Reading a minibinder's interface with a GIY-YIG domain protein

The starting design is an 89-residue helical minibinder that rests its third and fourth helices against a GIY-YIG domain-containing protein from Gammaproteobacteria.

Target sequence: MTEPVIWQLYMVQTAAGALYTGITLDVIRRFRQHQQGTGAKALRGKGPLSLQYSSVVGSRAAASRLEYQVKQLTRGKKLQIIASQPASLADWLTQNG

Starting design: SIKDLEKVIKELMKELKKAKSLDELKKIILEKFKEMVKIIKAMGGKITKKVKYLVYDFIETAWDYLQPYKDPEFENLLEKMLEKVLKNQ

Structure prediction before any mutation:
């Protein structure tokens, strides 16, 4: 029996301080993949990596929309997400994005 | 076996690195996905947590290489294939 497929959104910071936004089926597994150098090309060789934010979203369509919205934000807005750790990223984006 | 699934993912990465076009990426992904499904069926078709995580590794590795091309139809196909594998047990 399989568990439902629920997409999550996350933000990773590189050693140089750059912020990367992604979506995934399991944040801990995906972050480990990035740390090991077998994940996203943009993160390879950019360690040490730090997981700064994660949020459960739901469908891939919803997660993709949120990912796009976050990627369009200024660095300052991205840091505000990280500092405030909103339980609902969608609500936060409506009020602050 | 689990080792066979891990080998498929390693081979996927090796072949995707050599791909020169979106069409090559799609072909490699579909061929390797079929291999993965055959191995899962040979193991009895049960989706254990470890098998599920290897399926996730496969799919997300494929998405990593597809990102520059932005092909939503193929990405939707991959998601349907993922759901079928995880629910077809």
């Amino acid at each position: 029996m399989t568990e439902p497929v629920i997409w999550q959104l996350y933000m990773v910071q590189t050693a140089a301080g750059a912020l990367y936004t992604g979506i995934t089926l399991d944040v801990i597994r995906r972050f480990r993949q990035h740390q090991q150098g077998t994940g996203a090309k943009a993160l390879r060789g950019k360690g040490p990596l730090s997981l700064q934010y994660s949020s459960v979203v739901g469908s891939r369509a919803a997660a993709s929309r949120l990912e796009y919205q976050v990627k369009q934000l200024t660095r300052g807005k991205k840091l505000q997400i990280i500092a405030s750790q909103p339980a609902s990223l969608a609500d936060w984006l409506t009020q602050n994005g | 076996s689990i080792k066979d699934l891990e080998k498929v993912i390693k081979e996927l990465m090796k072949e995707l690195k050599k791909a020169k076009s979106l069409d090559e990426l799609k072909k490699i992904i579909l061929e390797k996905f079929k291999e993965m499904v055959k191995i899962i069926k040979a193991m009895g078709g049960k989706i254990t947590k470890k098998v599920k995580y290897l399926v996730y590794d496969f799919i997300e590795t494929a998405w990593d290489y597809l990102q520059p091309y932005k092909d939503p139809e193929f990405e939707n196909l991959l998601e349907k294939m993922l759901e079928k594998v995880l629910k077809n047990q």

On binder helix 3, Tyr53, Tyr56, Asp57, Glu60 and Asp64 face the target's Thr24, Leu25, Asp26, Arg29 and Arg30, while Trp63 lies against target Trp7 and Arg60. Helix 4 also reaches target Arg60 and Leu25. All structures and binding changes here are computed rather than measured, reflecting how a structure prediction model rates each interface. Substitutions are made in the current lead, initially the starting design.

1. Q: Binder Asp57 and Glu79 form salt bridges with target Arg29 and Arg60, respectively. What do D57V and E79N do?

A: The pair is predicted to impair binding severely. The variant cannot be placed reliably on the target. Lost charge pairing is a plausible cause, though neither substitution can be singled out.

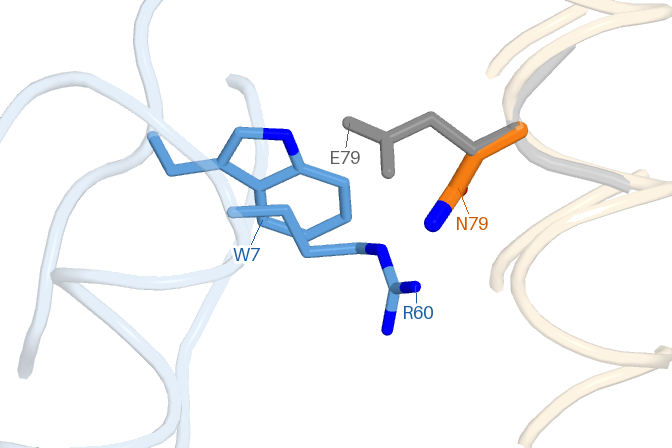
E79N, overlaid on the earlier design's pose, with the old side chain gray, the new one orange, and target Trp7 and Arg60 blue. Throughout, dashed lines are the polar contacts of just the one model drawn; the text counts only contacts that most of the models share.

2. Q: Binder Tyr56 lies against target Leu25, Asp26 and Arg29, while Glu60 hydrogen-bonds to target Thr24 and the Leu25 backbone and pairs with Arg29 and Arg30. How do Y56N and E60D fare?

A: They are predicted to impair binding greatly. No dependable pose emerges, perhaps because the shorter side chains cannot reach those partners.

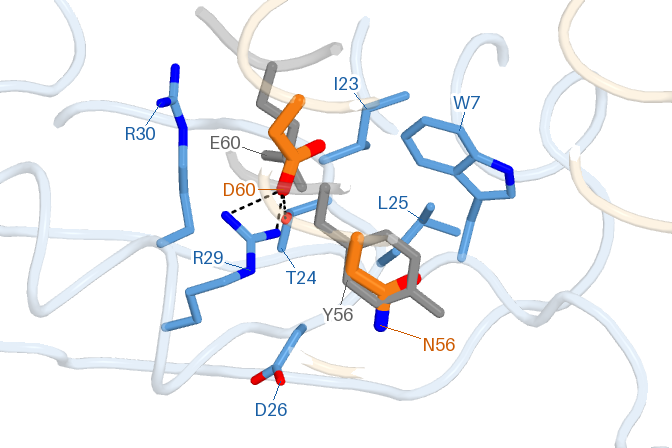
E60D and Y56N with target Thr24, Leu25, Asp26, Arg29 and Arg30.

3. Q: Glu75, on binder helix 4, only grazes target Arg60. What follows from E75S?

A: Predicted binding stays about the same, and the lead is unchanged. Serine also just brushes the arginine, suggesting that the glutamate contributes little.

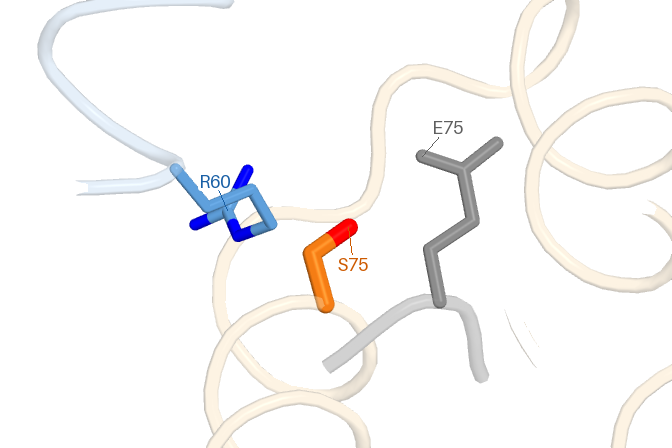
E75S beside target Arg60.

4. Q: Tyr65, on binder helix 3, has no lasting target contact. Does Y65E matter?

A: It is predicted to leave binding essentially unchanged and is not kept. The glutamate finds no steady partner either, which may explain the tolerance, although binder Glu83 now meets target Val5.

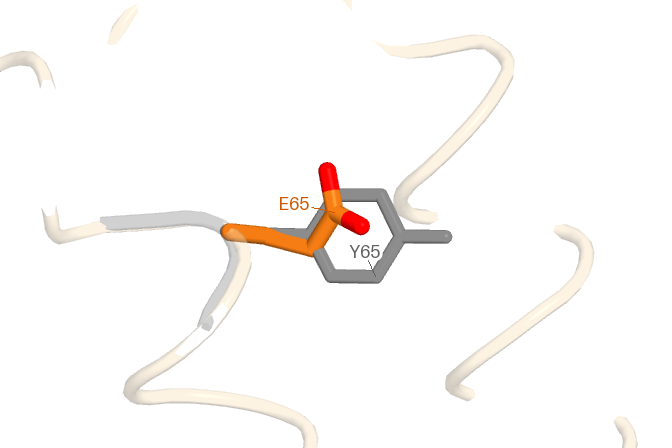
Y65E, with the old binder overlaid on the new pose and no target residue close enough to draw.

5. Q: What about Y65F with E75D, changing both the binder's unengaged tyrosine and the glutamate that skims target Arg60?

A: Little change in binding is predicted, so the starting design stays. Binder Asp75 forms a salt bridge with target Arg60, but the added contact brings no evident net benefit.

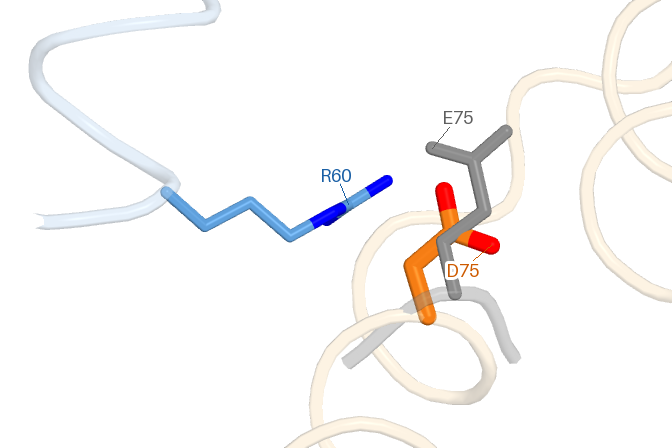
E75D next to target Arg60.

6. Q: Binder Gln67, on helix 3, has no steady partner, and Lys87, on helix 4, brushes target Thr2. What comes of Q67E and K87N?

A: Together they are predicted to improve binding, and this variant becomes the current lead. Glu67 pairs with target Arg60, Asn87 meets target Thr2 and hydrogen-bonds to the Glu3 backbone, and binder Glu83 contacts target Val5. Either the charge pairing or the backbone bond could be helping.

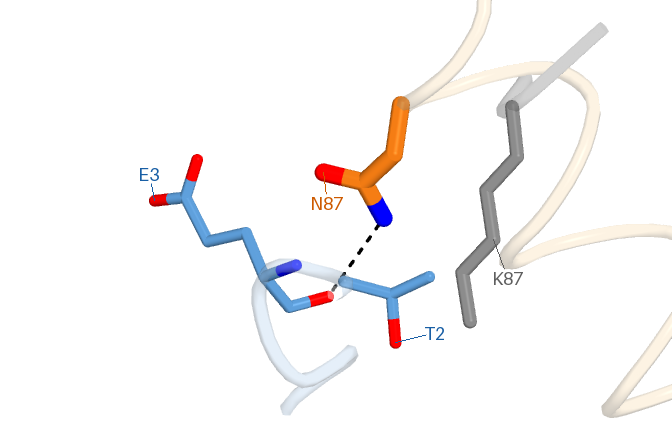
K87N with target Thr2 and Glu3.

7. Q: Binder Lys34, on helix 2, makes no regular target contact, and Glu75 still grazes target Arg60. How does the lead respond to K34E and E75D?

A: The combination is predicted to improve binding, and both are carried forward. Asp75 forms a salt bridge with target Arg60, while binder Leu82 leaves target Leu25. The bridge may help, but it also appeared in variant 5 without a gain, so the credit is unresolved.

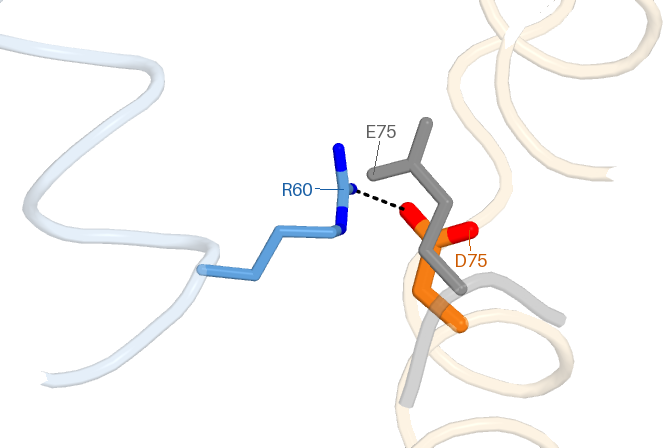
E75D and target Arg60.

8. Q: On binder helix 3, Lys52 pairs with target Glu3, and Glu60 engages target Trp7, Thr24, Leu25 and Arg29. What happens with K52G and E60Q?

A: This variant is predicted to impair binding sharply and has no trustworthy pose. Both substitutions remove a paired charge, and glycine can also loosen a helix, so several causes are possible.

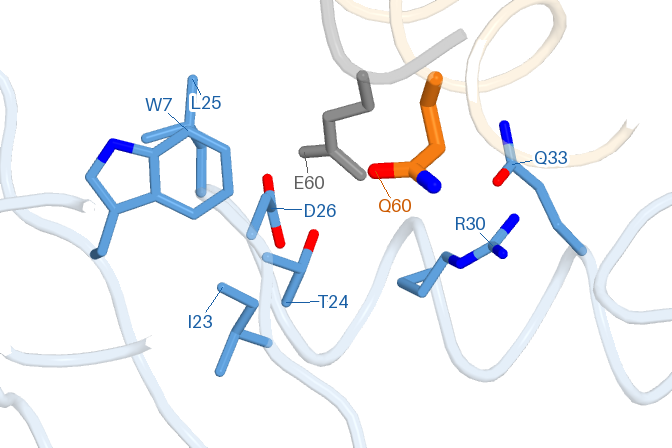
E60Q among target Trp7, Thr24, Leu25 and Arg30.

9. Q: Binder Tyr56 covers target Leu25, Asp26 and Arg29. What does Y56M do alone?

A: It is predicted to impair binding. Methionine keeps target Leu25 and Arg29 but loses Asp26, and neighbouring contacts rearrange. The broad aromatic ring probably fits this surface better than a flexible chain.

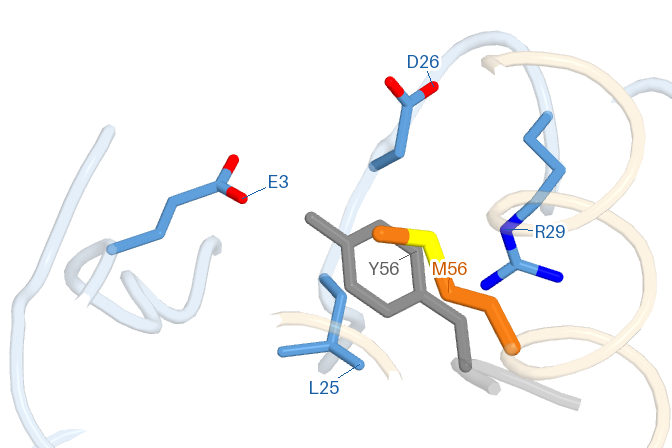
Y56M with target Glu3, Leu25, Asp26 and Arg29.

10. Q: Leu86, late in binder helix 4, leans on target Glu3. What is the effect of L86N?

A: The substitution is predicted to impair binding heavily. The pose shifts, Asn86 meets target Val5 instead, and binder Tyr56, Glu60 and Glu83 lose contacts. Leucine's nonpolar bulk may help seat the binder.

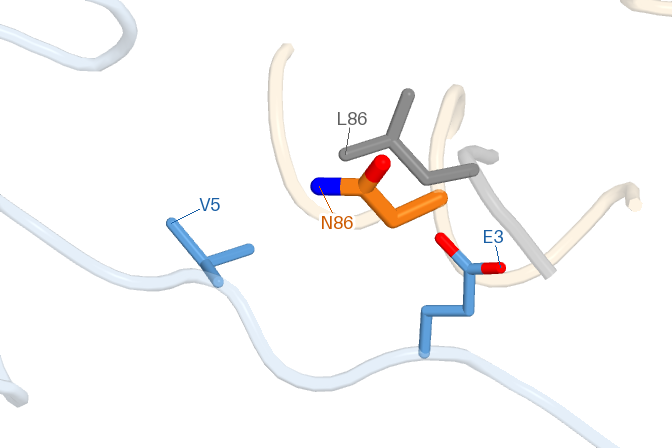
L86N near target Glu3 and Val5.

11. Q: Binder Tyr53 hydrogen-bonds to target Asp26 and touches Arg29, while Tyr56 lies across both and target Leu25. Where do Y53Q and Y56Q lead?

A: They are predicted to impair binding severely. Gln53 only skims target Arg29, while Gln56 hydrogen-bonds to it and retains target Leu25. Neither holds target Asp26, suggesting that amides cannot supply the rings' coverage.

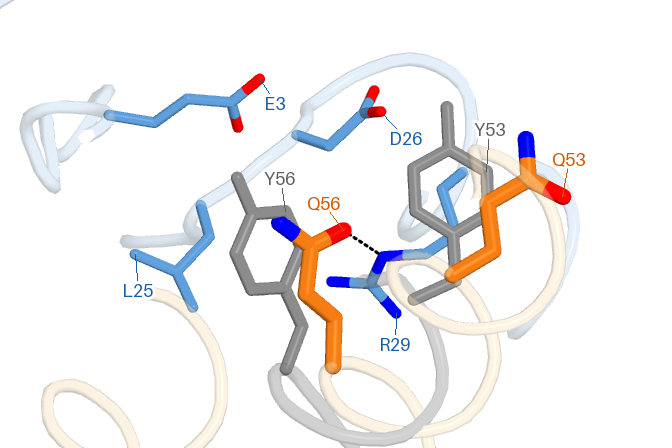
Y56Q and Y53Q with target Leu25, Asp26 and Arg29.

12. Q: Binder Asn87 sits against target Thr2 and Glu3, bonding to the latter's backbone. What does the reversal N87K do?

A: Restoring lysine is predicted to impair binding. It touches target Thr2 but loses the hydrogen bond, and binder Glu83 leaves target Val5. This isolates a benefit of Asn87, probably from its short amide meeting the backbone.

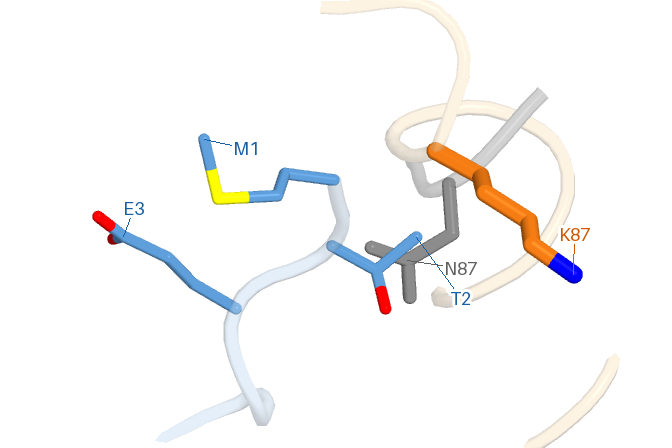
N87K beside target Met1, Thr2 and Glu3.

13. Q: Binder Tyr56 contacts target Leu25, Asp26 and Arg29, whereas binder Asp64 now lacks a steady partner. How about Y56R with D64T?

A: The pair is predicted to impair binding greatly, leaving no reliable placement. The new arginine may repel target Arg29, though threonine could also weaken the binder's helix.

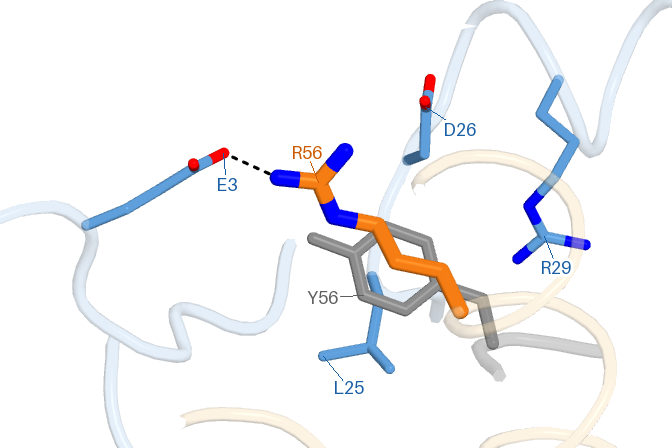
Y56R with target Leu25, Asp26 and Arg29.

14. Q: Binder Glu60 engages target Trp7, Thr24, Leu25 and Arg29, and Asp75 pairs with target Arg60. What results from E60D and D75L?

A: They are predicted to impair binding strongly. Asp60 keeps the bond to target Thr24 and touches Arg30 but loses its other partners, and Leu75 cannot form a salt bridge. Shorter reach and lost charge may both contribute.

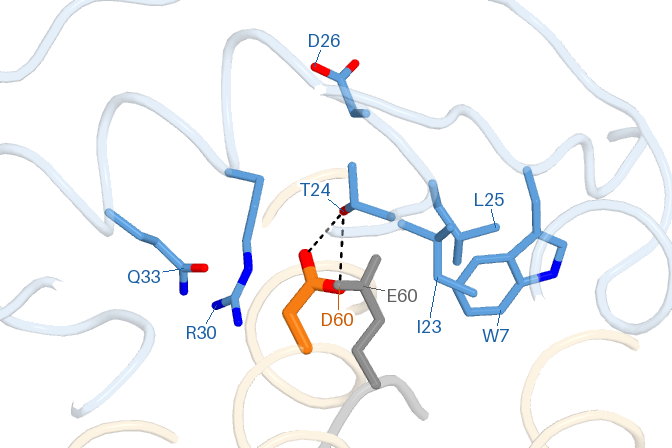
E60D among target Trp7, Thr24, Leu25 and Arg30.

15. Q: Trp63, on binder helix 3, rests against target Trp7 and Arg60. What does W63F bring?

A: It is predicted to improve binding and joins the current lead. Phenylalanine keeps both partners, binder Glu79 gains a hydrogen bond to target Trp7, and binder Leu82 regains target Leu25. The smaller ring may let helix 4 settle more snugly.

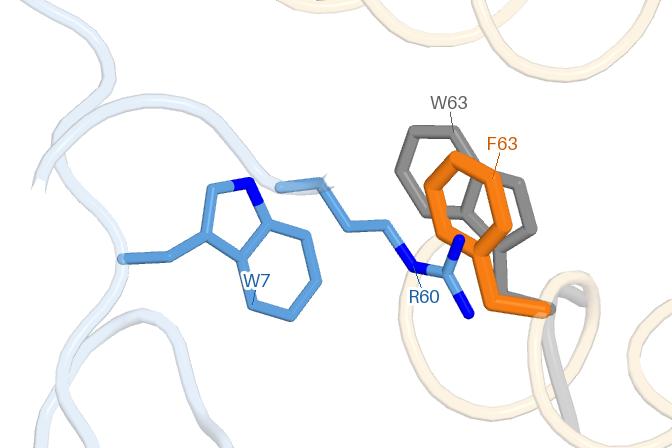
W63F with target Trp7 and Arg60.

16. Q: Binder Glu60 bonds to target Thr24, Leu25 and Arg29, and Asn87 to the target's Glu3 backbone. How do E60F and N87K fare?

A: This variant is predicted to impair binding drastically, and its pose is uncertain. N87K is already unfavorable alone, and a bulky ring among polar partners probably adds to the cost.

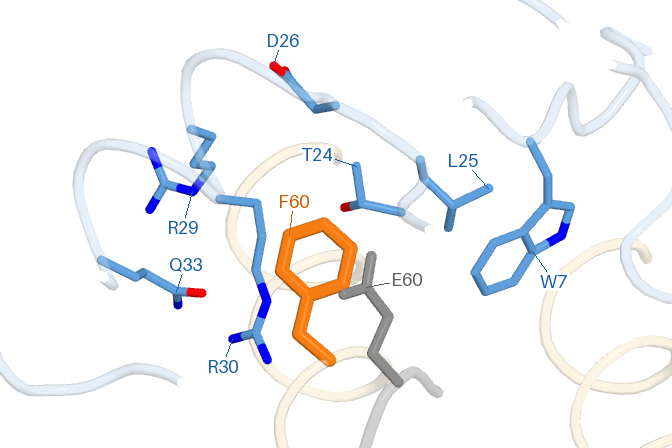
E60F with target Trp7, Thr24, Leu25 and Arg29.

17. Q: Besides those polar partners, binder Glu60 touches target Trp7. What does E60L do by itself?

A: Leucine is predicted to impair binding severely. It keeps only target Trp7, and binder Tyr53 and Tyr56 lose packing against target Asp26. The glutamate's carboxylate appears to anchor this stretch of helix.

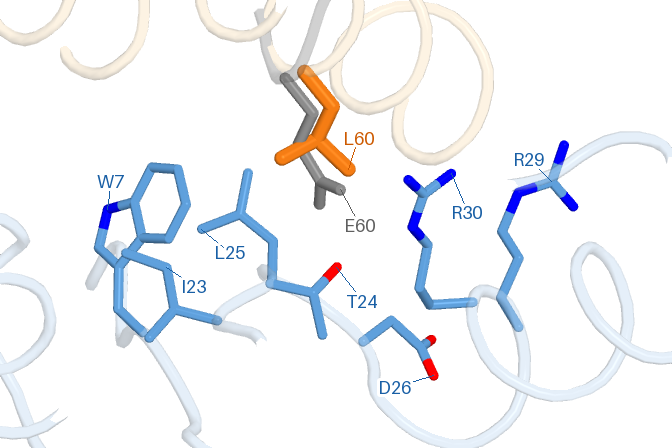
E60L amid target Trp7, Thr24, Leu25, Asp26 and Arg29.

18. Q: Binder Asp57 pairs with target Arg29 and hydrogen-bonds to Gln33, while Leu86 now only brushes target Glu3 and Val5. What follows from D57P and L86H?

A: Together they are predicted to impair binding greatly. His86 rests against target Glu3 and Val5, Pro57 touches target Arg29 without the polar bonds, and binder Tyr53 and Tyr56 lose target Asp26. Proline may distort helix 3, but histidine could share the blame.

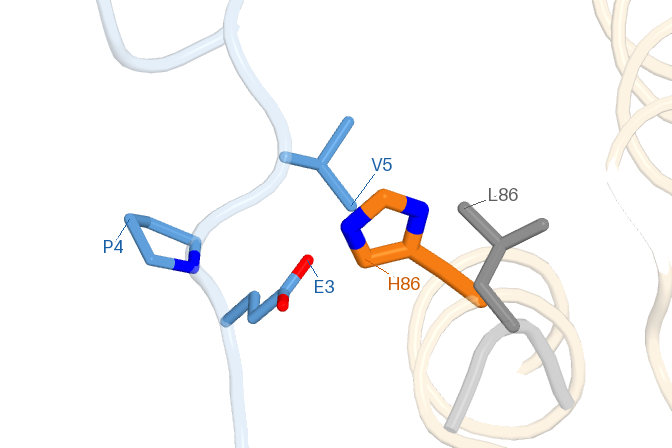
L86H near target Glu3, Pro4 and Val5.

19. Q: Binder Thr48 lies in a loop without steady target contact, and Phe63 meets target Trp7 and Arg60. Do T48S and F63Y matter?

A: Binding is predicted to stay much the same, and neither is kept. Ser48 remains unengaged and Tyr63 holds the same partners, so the added hydroxyl seems tolerated.

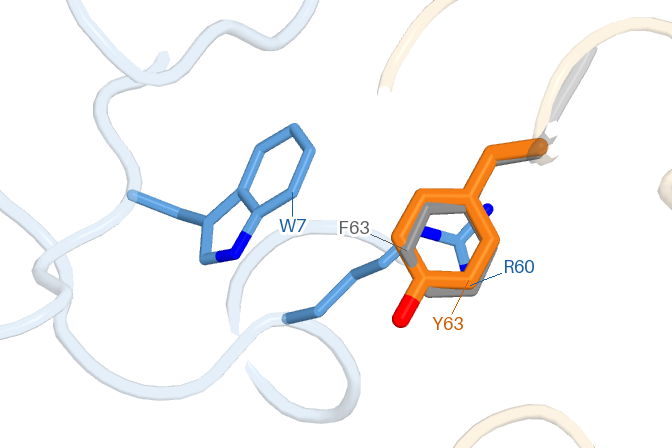
F63Y beside target Trp7 and Arg60.

The best design overall is variant 15, which carries K34E, W63F, Q67E, E75D and K87N and is predicted to bind far better than the start.

Final design: SIKDLEKVIKELMKELKKAKSLDELKKIILEKFEEMVKIIKAMGGKITKKVKYLVYDFIETAFDYLEPYKDPEFDNLLEKMLEKVLNNQ

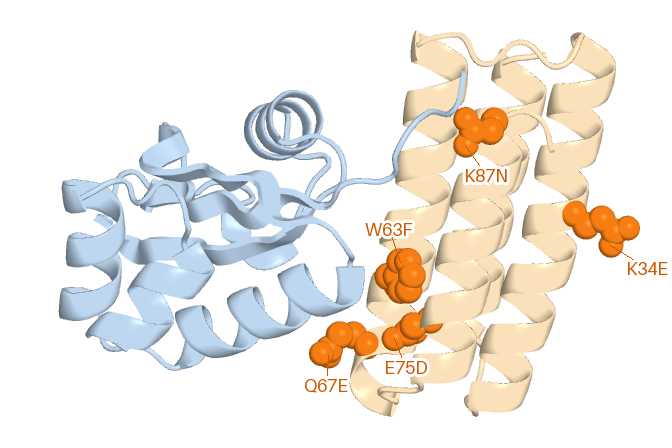
The final complex, with the target pale blue, the binder pale orange and side chains that differ from the start as orange spheres.

The predictions favor an interface built around binder helix 3. Glu60 has the reach and charge to join target Thr24, the Leu25 backbone and Arg29, and every variant replacing it fares far worse. Tyrosines at binder positions 53 and 56 cover target Asp26 and Arg29, while phenylalanine or tyrosine at 63 suits target Trp7 and Arg60. Binder Lys52 and Asp57 complement target Glu3 and Arg29, though neither is changed alone.

On binder helix 4, the predictions favor leucine at 86 and asparagine at 87, beside the target's N-terminal loop. Binder Asp75 and Glu79 reach target Arg60 and Trp7, with less certain individual value. The changes to avoid are shortening or neutralizing binder Glu60, removing the rings at 53 and 56, making 86 polar and, probably, putting glycine or proline in helix 3.